Reading an antibody interface with an EscN/YscN/HrcN family ATPase

The binder covers a patch of short strands and adjoining loops that mixes small polar, hydrophobic and charged side chains. This surface belongs to an EscN/YscN/HrcN family type III secretion system ATPase from Betaproteobacteria, and the sequence may represent just one domain.

Target: MSNLLSDFLSLLPGDPLLVGEVSSIADEIRIVTLPDGSTITAKGVAGVGQKVFVRGGVIHGIAPTLPIVEILV

Starting antibody Fv: VH: EVKLEESGGGLVQPGGSMKLSCVASGFTSSNLRMNWVRQSPEKGLEWVAEIIDDDNKAVTYYAESVKGRFTISSDKSKRSVYLQMNNLRAEDTGIYFCSLHLGFIDYWGQGTLVTVSS VL: QAVVTQESALTTSPGETVTLTCRSSTGAVTTDHGANWVQEKPDHLFTGLIGGTTRRGPGVPARFSGSLIGDKAALTITGAQTDDEAIYFCALRYSKYWVFGGGTKLTVL

In silico complex, binder last:
């Protein structure tokens, strides 16, 4: 079963959907560490140690507590 | 290998100014999150300033003891961070370290000594 | 402003487990304080060990671990070695600023 949401989003013009772990919090900013060890910034509500989805500098959800779901487009 | 190198320290009189530099190398992230931290015998380690320089904008934070006198800035193309220190006081004396947040930890430089004395 | 408190000194022996703690004046330390642990060796050689409360840096020996114990952040060294003799600092994040503890001098003999 393919991940249709991920495939659909990758075809749209715009920012990619990233996954990483919150490594620190600076006021309203979350520092998110990606699997390759690089870091990005994001706004949103998440705690240190939580894995998150990020697009366009915004946290879109908590992972891995979110199951991978098939979303029809 | 991640490497950081501070420079620009020295002797300065109270009320004077000084600019510190730090260059970081050995990593591939386009974003910079860097800090200045100082160490003195009287106060131990004291956080001074932070810059978070993302592709969109830079955000800065300062310790209350230096706010209004110190300015942190960066040049991402040179992987460098700077600390402009104005109206220096004796209590600003210490070894100044830069640090880089990469992955989950901070990497530290060797430090540069700042002495504020008549 | 918050104050971060650490043991001033601890003594252990090679092979023993030792735990260093980091207390916040504002209440319980949470994962959001993002506790950082840094080792200082002579002369002013600082090495980051732990960030985000529990995450070990690359190349940091597995005997170092970070956690929350009760209301405090903790650095545990399981099987201490003589070259672990150093000063250990913790730092906690409070929204717009960091606060370092006074450091714990660990003696291993």
């Amino acid at each position: 079963m393919s991940n249709l949401l991920s495939d659909f989003l990758s075809l749209l013009p715009g920012d990619p959907l990233l996954v990483g772990e919150v490594s620190s919090i600076a006021d309203e900013i979350r520092i998110v560490t990606l699997p390759d060890g690089s870091t990005i910034t994001a706004k949103g509500v998440a705690g240190v140690g939580q894995k998150v989805f990020v697009r366009g500098g915004v946290i879109h959800g908590i992972a891995p507590t979110l199951p991978i779901v098939e979303i029809l487009v | 290998e991640v490497k950081l190198e501070e420079s620009g320290g020295g002797l300065v009189q109270p009320g004077g100014s000084m600019k510190l530099s730090c260059v970081a190398s050995g990593f591939t992230s386009s974003n910079l999150r860097m800090n200045w931290v100082r160490q003195s015998p009287e106060k131990g380690l004291e956080w001074v300033a932070e810059i978070i320089d993302d592709d969109n904008k830079a955000v800065t934070y300062y310790a209350e003891s230096v706010k209004g006198r110190f300015t942190i800035s960066s040049d991402k193309s040179k992987r460098s961070v700077y600390l402009q220190m104005n109206n220096l006081r004796a209590e600003d004396t210490g070894i100044y370290f830069c640090s880089l947040h990469l992955g989950f930890i901070d990497y530290w430089g060797q430090g540069t000594l700042v002495t504020v004395s008549s | 402003q918050a104050v971060v408190t650490q043991e001033s000194a601890l003594t252990t022996s090679p092979g023993e487990t030792v735990t260093l703690t980091c207390r916040s004046s504002t209440g319980a330390v949470t994962t959001d304080h993002g506790a950082n642990w840094v080792q200082e060796k002579p002369d002013h050689l600082f090495t980051g060990l732990i960030g985000g409360t529990t995450r070990r840096g690359p190349g940091v020996p597995a005997r170092f671990s970070g956690s929350l114990i009760g209301d405090k952040a903790a650095l545990t060294i399981t099987g201490a070695q003589t070259d672990d003799e150093a000063i250990y600092f913790c730092a906690l994040r409070y929204s717009k600023y960091w606060v370092f503890g006074g450091g714990t001098k660990l003696t291993v003999l």

All structures and outcomes here come from computation, and none from laboratory measurement. Numbering runs sequentially along each chain. Binder residues carry VH or VL, and unprefixed residues are the target's. Each round tests a substitution against the template, the best design so far.

Problem 1. VL Arg93, in CDR-L3, rests against Ala26. What does VL Arg93Asn do?

Solution. It is predicted to be tolerated, and the template stays. The asparagine only grazes Ile25, which suggests that the long, charged side chain contributes little.

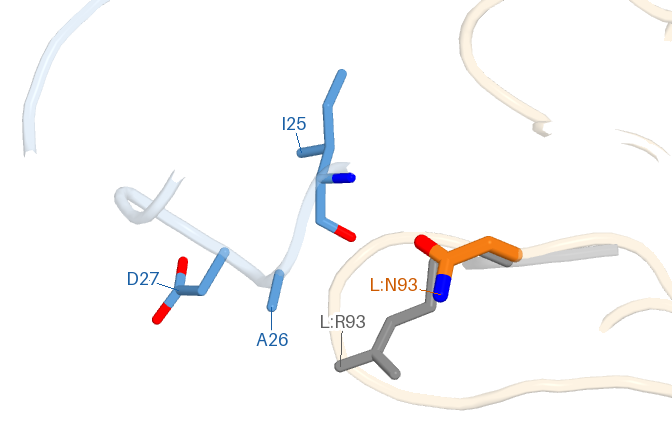
VL Arg93Asn near Ile25, Ala26 and Asp27, with the old side chain gray, the new one orange and target residues blue. Only one of the repeated predictions is pictured each time, with dashes for its possible hydrogen bonds; the text counts only contacts that most of the models share.

Problem 2. How does VL Arg93Pro fare at the same position beside Ala26?

Solution. It ranks worse and is dropped. The proline cannot be placed reliably. Since asparagine is accepted, the likely trouble is proline's restriction of the loop backbone.

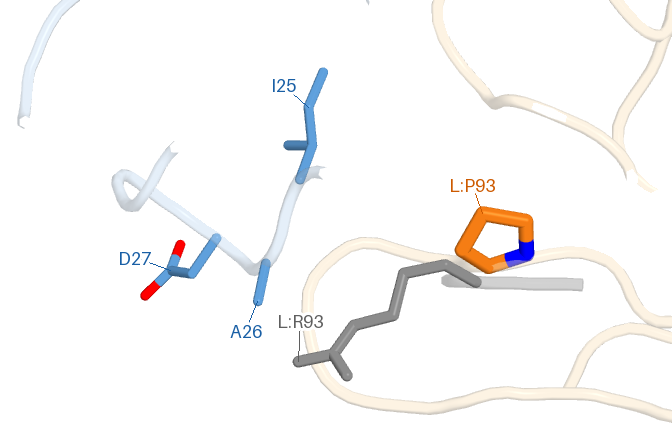
VL Arg93Pro near Ile25, Ala26 and Asp27.

Problem 3. VH Phe104, in CDR-H3, lies against Glu21, Ser23 and Thr33. What follows from VH Phe104Ile?

Solution. The variant is predicted to bind far more weakly, and its contacts are uncertain. A flat ring can spread across neighboring strands, which branched isoleucine probably cannot do despite being hydrophobic too.

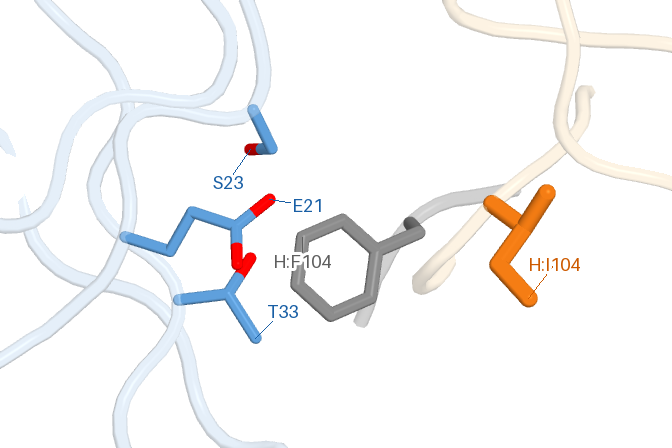
VH Phe104Ile with Glu21, Ser23 and Thr33.

Problem 4. VL Arg55, in CDR-L2, forms a salt bridge with Glu21. What is the effect of VL Arg55Ile?

Solution. A large predicted loss results, with no dependable pose. Isoleucine cannot pair with a carboxylate, so the missing bridge is a plausible cause.

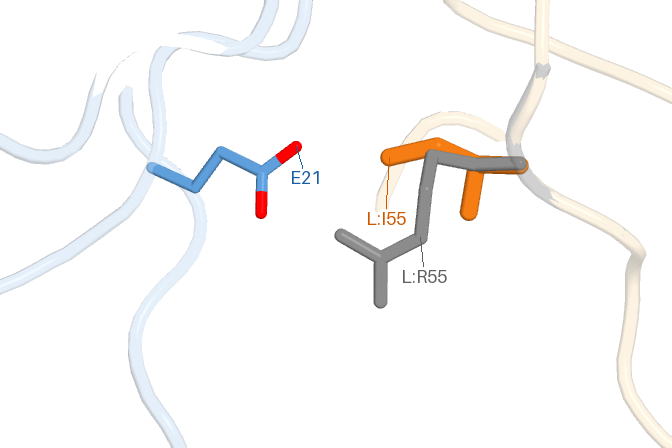
VL Arg55Ile and Glu21, with the variant overlaid on the earlier pose.

Problem 5. The backbone of VH Gly103, in CDR-H3, hydrogen bonds to Thr33 and to the backbone of Gly37. How does VH Gly103Pro compare?

Solution. It ranks worse. Proline touches Thr33 and Thr39, but the hydrogen bonds vanish, VH Phe104 leaves Thr33 and VH Ser29 leaves Ser38. With an added ring and no amide hydrogen, proline probably prevents the close backbone approach that glycine allows.

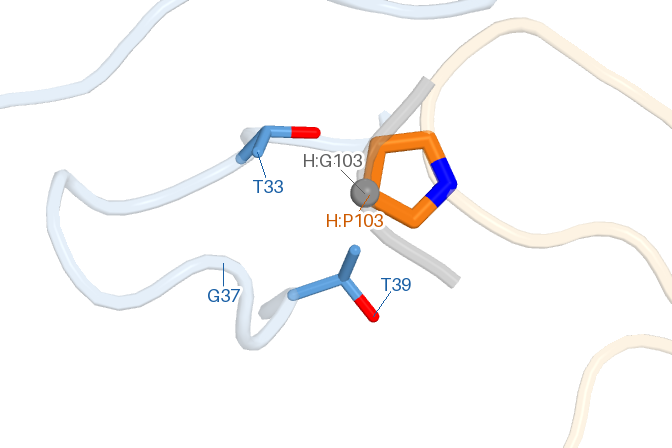
VH Gly103Pro with Thr33, Gly37 and Thr39.

Problem 6. What happens when VL Arg55Ser puts a small polar residue in place of the partner of Glu21?

Solution. This is predicted to be severely damaging, and the pose is unresolved. Hydrophobic and polar replacements both do badly, pointing to a need for arginine's charge and reach.

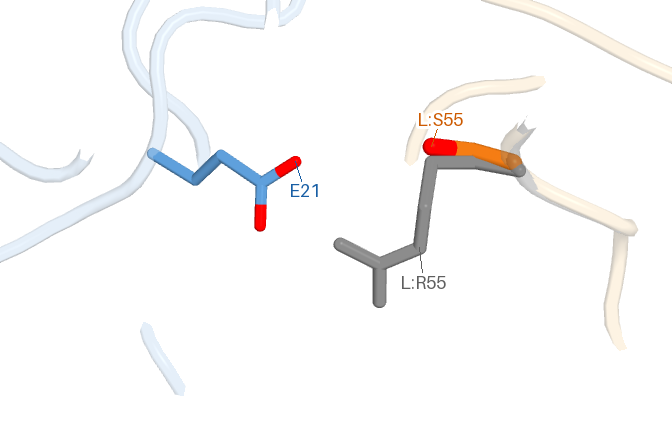
VL Arg55Ser and Glu21, with the variant overlaid on the earlier pose.

Problem 7. VL Asp32, in CDR-L1, contacts Ile25 and hydrogen bonds to the backbone of Val48. What does VL Asp32Pro bring?

Solution. It ranks far worse, and its placement is uncertain. Proline has no side-chain acceptor for that bond and may also distort the loop.

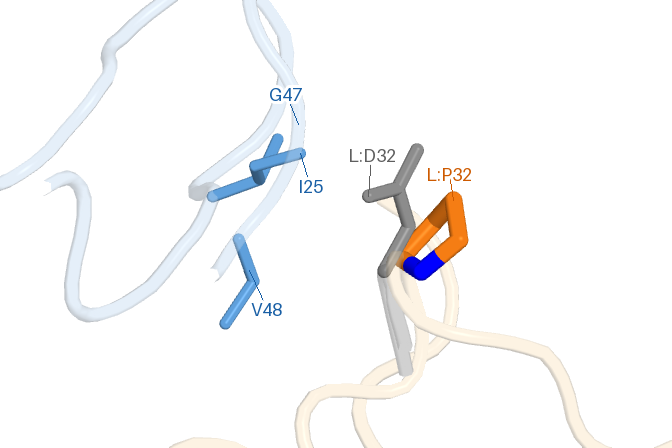
VL Asp32Pro near Ile25, Gly47 and Val48, overlaid on the earlier pose.

Problem 8. How does VL Asp32Ala fare at this site facing Ile25 and Val48?

Solution. Weaker binding is predicted, though the loss is smaller than with proline. No reliable contacts emerge. Both results fit a useful aspartate hydrogen bond, with an extra backbone penalty for proline.

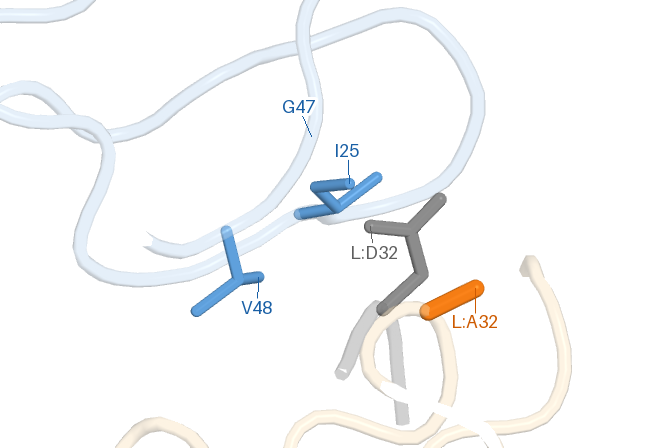
VL Asp32Ala near Ile25, Gly47 and Val48.

Problem 9. VL Ser95, in CDR-L3, hydrogen bonds to Asp27 through both backbone and side chain. What does VL Ser95Lys change?

Solution. The ranking is about the same, so serine stays. Lysine keeps the backbone bond but forms no salt bridge with Asp27. The serine hydroxyl appears dispensable.

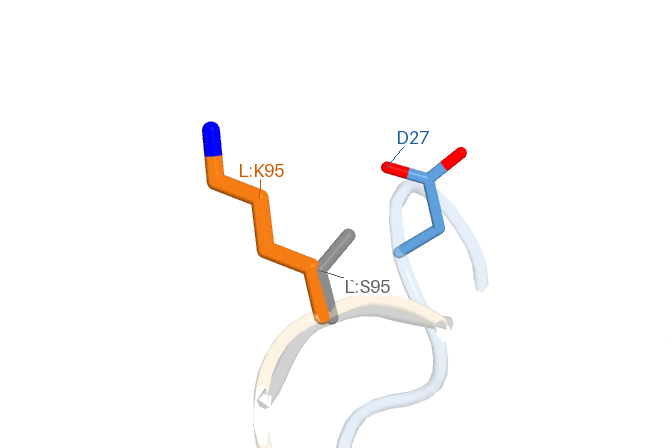
VL Ser95Lys beside Asp27.

Problem 10. VL His33, in CDR-L1, has no persistent contact with the target. What comes of VL His33Asn?

Solution. The prediction is essentially unchanged, as is the template. Asparagine makes no lasting contact either, consistent with a position outside the interface.

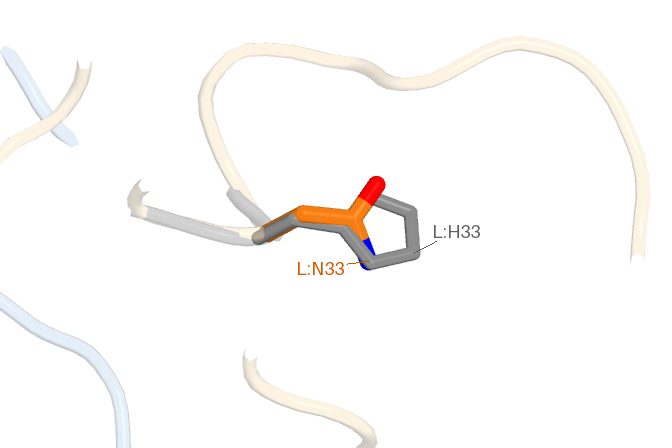
VL His33Asn, with no target residue close enough to draw.

Problem 11. VH Lys57, in CDR-H2, also lacks a persistent target contact. What comes of VH Lys57Ala?

Solution. The variant is predicted to bind more tightly and becomes the template. Alanine sits against Thr41, while neighboring VH Asn56 gains a hydrogen bond to the Thr41 backbone and contact with Gly57. VH Ser29 loses Ser38. Removing a long, charged side chain may let the loop settle closer to the target.

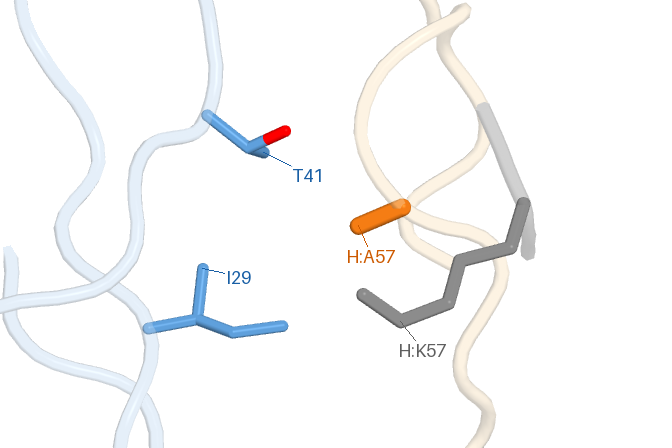
VH Lys57Ala near Ile29 and Thr41, with the old binder overlaid on the new pose.

Problem 12. VH Arg33, in CDR-H1, hydrogen bonds to Ser24 and touches Ile31. How does VH Arg33Phe compare?

Solution. It is a predicted gain and joins VH Lys57Ala in the template. The ring lies across Ile31, Thr39, Ile40 and Thr41. The Ser24 bond goes, as do the VH Tyr61 contacts with Ala26 and Asp27 and a VL Arg93 bond to the Ile25 backbone. Covering this uncharged, partly hydrophobic patch apparently outweighs those losses.

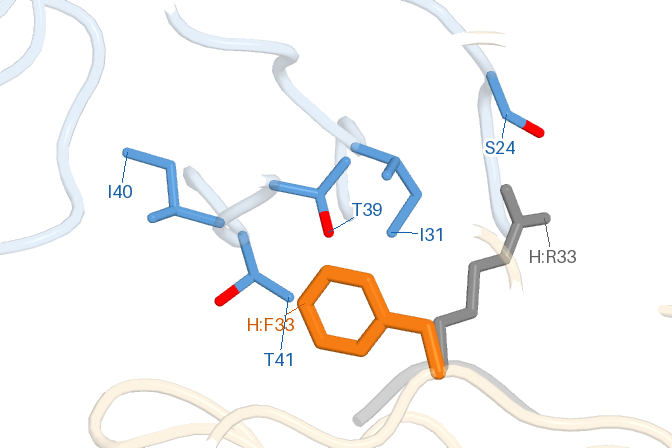
VH Arg33Phe with Ser24, Ile31, Thr39, Ile40 and Thr41.

Problem 13. VH Asn31, in CDR-H1, hydrogen bonds to the Thr39 backbone. What does VH Asn31Ile do?

Solution. It ranks worse and is set aside. The isoleucine contacts target Ile31, Thr39, Ile40 and Thr41, while VH Phe33 keeps only target Ile31. VH Ser29 and VH Ser30 pick up hydrogen bonds to Thr39, evidently without compensating. The two hydrophobic side chains seem to compete for one patch.

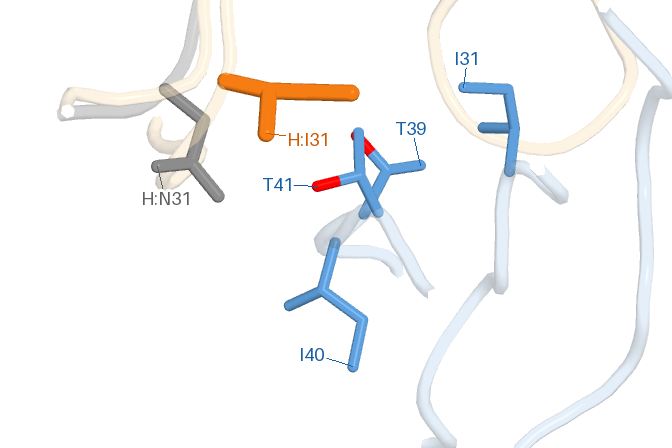
VH Asn31Ile with target Ile31, Thr39, Ile40 and Thr41.

Problem 14. In the current template, VH Gly103 still bonds to Thr33 and Gly37. How does VH Gly103Pro fare in this setting?

Solution. The predicted loss is large. Proline merely brushes Ser23, Thr33 and Thr39. VH His101 loses its bond to Ser23, and VH Phe104 loses Glu21 and Thr33, although VH Tyr61 regains Ala26 and Asp27. In both templates, proline appears to unsettle its CDR-H3 neighbors.

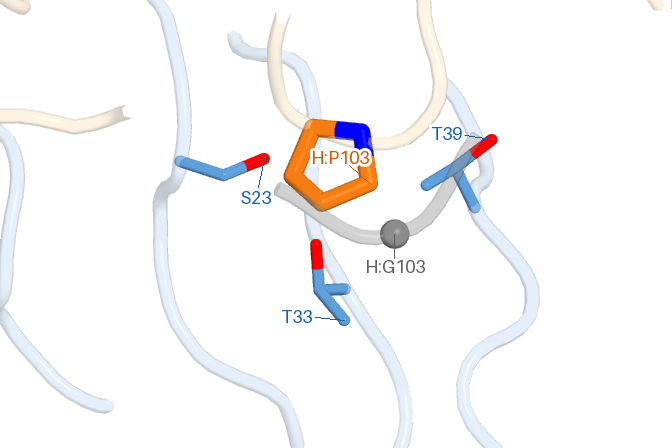
VH Gly103Pro near Ser23, Thr33 and Thr39, with the old binder overlaid on the new pose.

Problem 15. VH Asn56, in CDR-H2, bonds to the Thr41 backbone and touches Gly57. What is the effect of VH Asn56Ser?

Solution. It is predicted to bind more weakly. Serine makes no lasting contact, VH Asp54 loses its bond to the Thr41 backbone, and VH Ala57 leaves Thr41. VL Ser95 regains a bond to Asp27. Serine is probably too short to anchor CDR-H2.

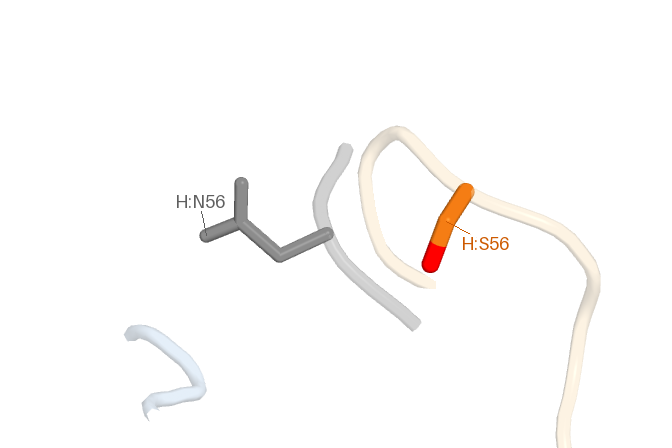
VH Asn56Ser, with the old binder overlaid on the new pose and no target residue close enough to draw.

Problem 16. VH Phe33 covers Ile31, Thr39, Ile40 and Thr41. What does the added hydroxyl of VH Phe33Tyr do?

Solution. The variant ranks far worse, so phenylalanine stays. Tyrosine keeps the ring contacts and bonds to the Thr39 and Thr41 backbones, and VH His101, VH Gly103 and VL Arg93 gain contacts too. However, VH Ile52 leaves Ile31, and VH Asn56 loses Thr41 and Gly57. The hydroxyl may displace CDR-H2, though the contacts do not fully explain so large a loss.

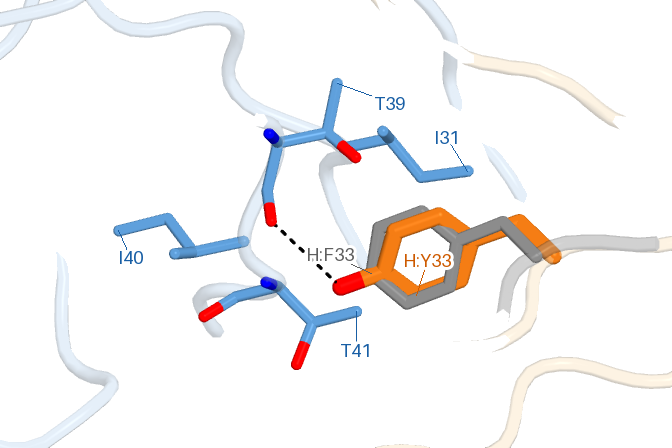
VH Phe33Tyr with Ile31, Thr39, Ile40 and Thr41.

The best design carries VH Lys57Ala and VH Arg33Phe. It ranks far better than the start, and its predicted interface is moderately confident.

Final design: VH: EVKLEESGGGLVQPGGSMKLSCVASGFTSSNLFMNWVRQSPEKGLEWVAEIIDDDNAAVTYYAESVKGRFTISSDKSKRSVYLQMNNLRAEDTGIYFCSLHLGFIDYWGQGTLVTVSS VL: QAVVTQESALTTSPGETVTLTCRSSTGAVTTDHGANWVQEKPDHLFTGLIGGTTRRGPGVPARFSGSLIGDKAALTITGAQTDDEAIYFCALRYSKYWVFGGGTKLTVL

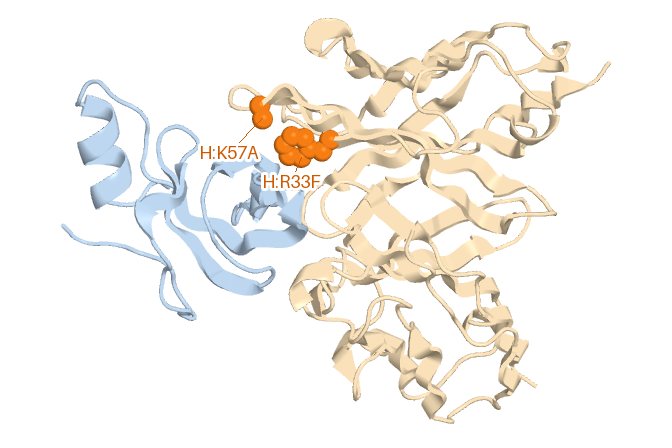
The final complex, with the target pale blue, the binder pale orange and side chains that differ from the start as orange spheres.

On the patch formed by Ile31, Thr39, Ile40 and Thr41, the predictions favor phenylalanine at VH 33, flanked by residues that bond to the target backbone: VH Asn31 at Thr39 and VH Asn56 at Thr41. A small side chain at VH 57 appears to help that loop approach. Across Glu21, Ser23, Thr33 and Gly37, they favor an aromatic ring at VH 104 and glycine at VH 103. Glu21 is best served by the long, positive VL Arg55, even with like-charged Lys51 nearby, and the Val48 backbone by an acceptor such as VL Asp32.

VL 33, 93 and 95 allow some variation. The predictions disfavor proline at VH 103, VL 32 and VL 93, uncharged replacements at VL 55, a competing hydrophobe at VH 31, a shorter side chain at VH 56 and a hydroxyl on the VH 33 ring. A new contact is worth seeking mainly when it leaves these anchors in place.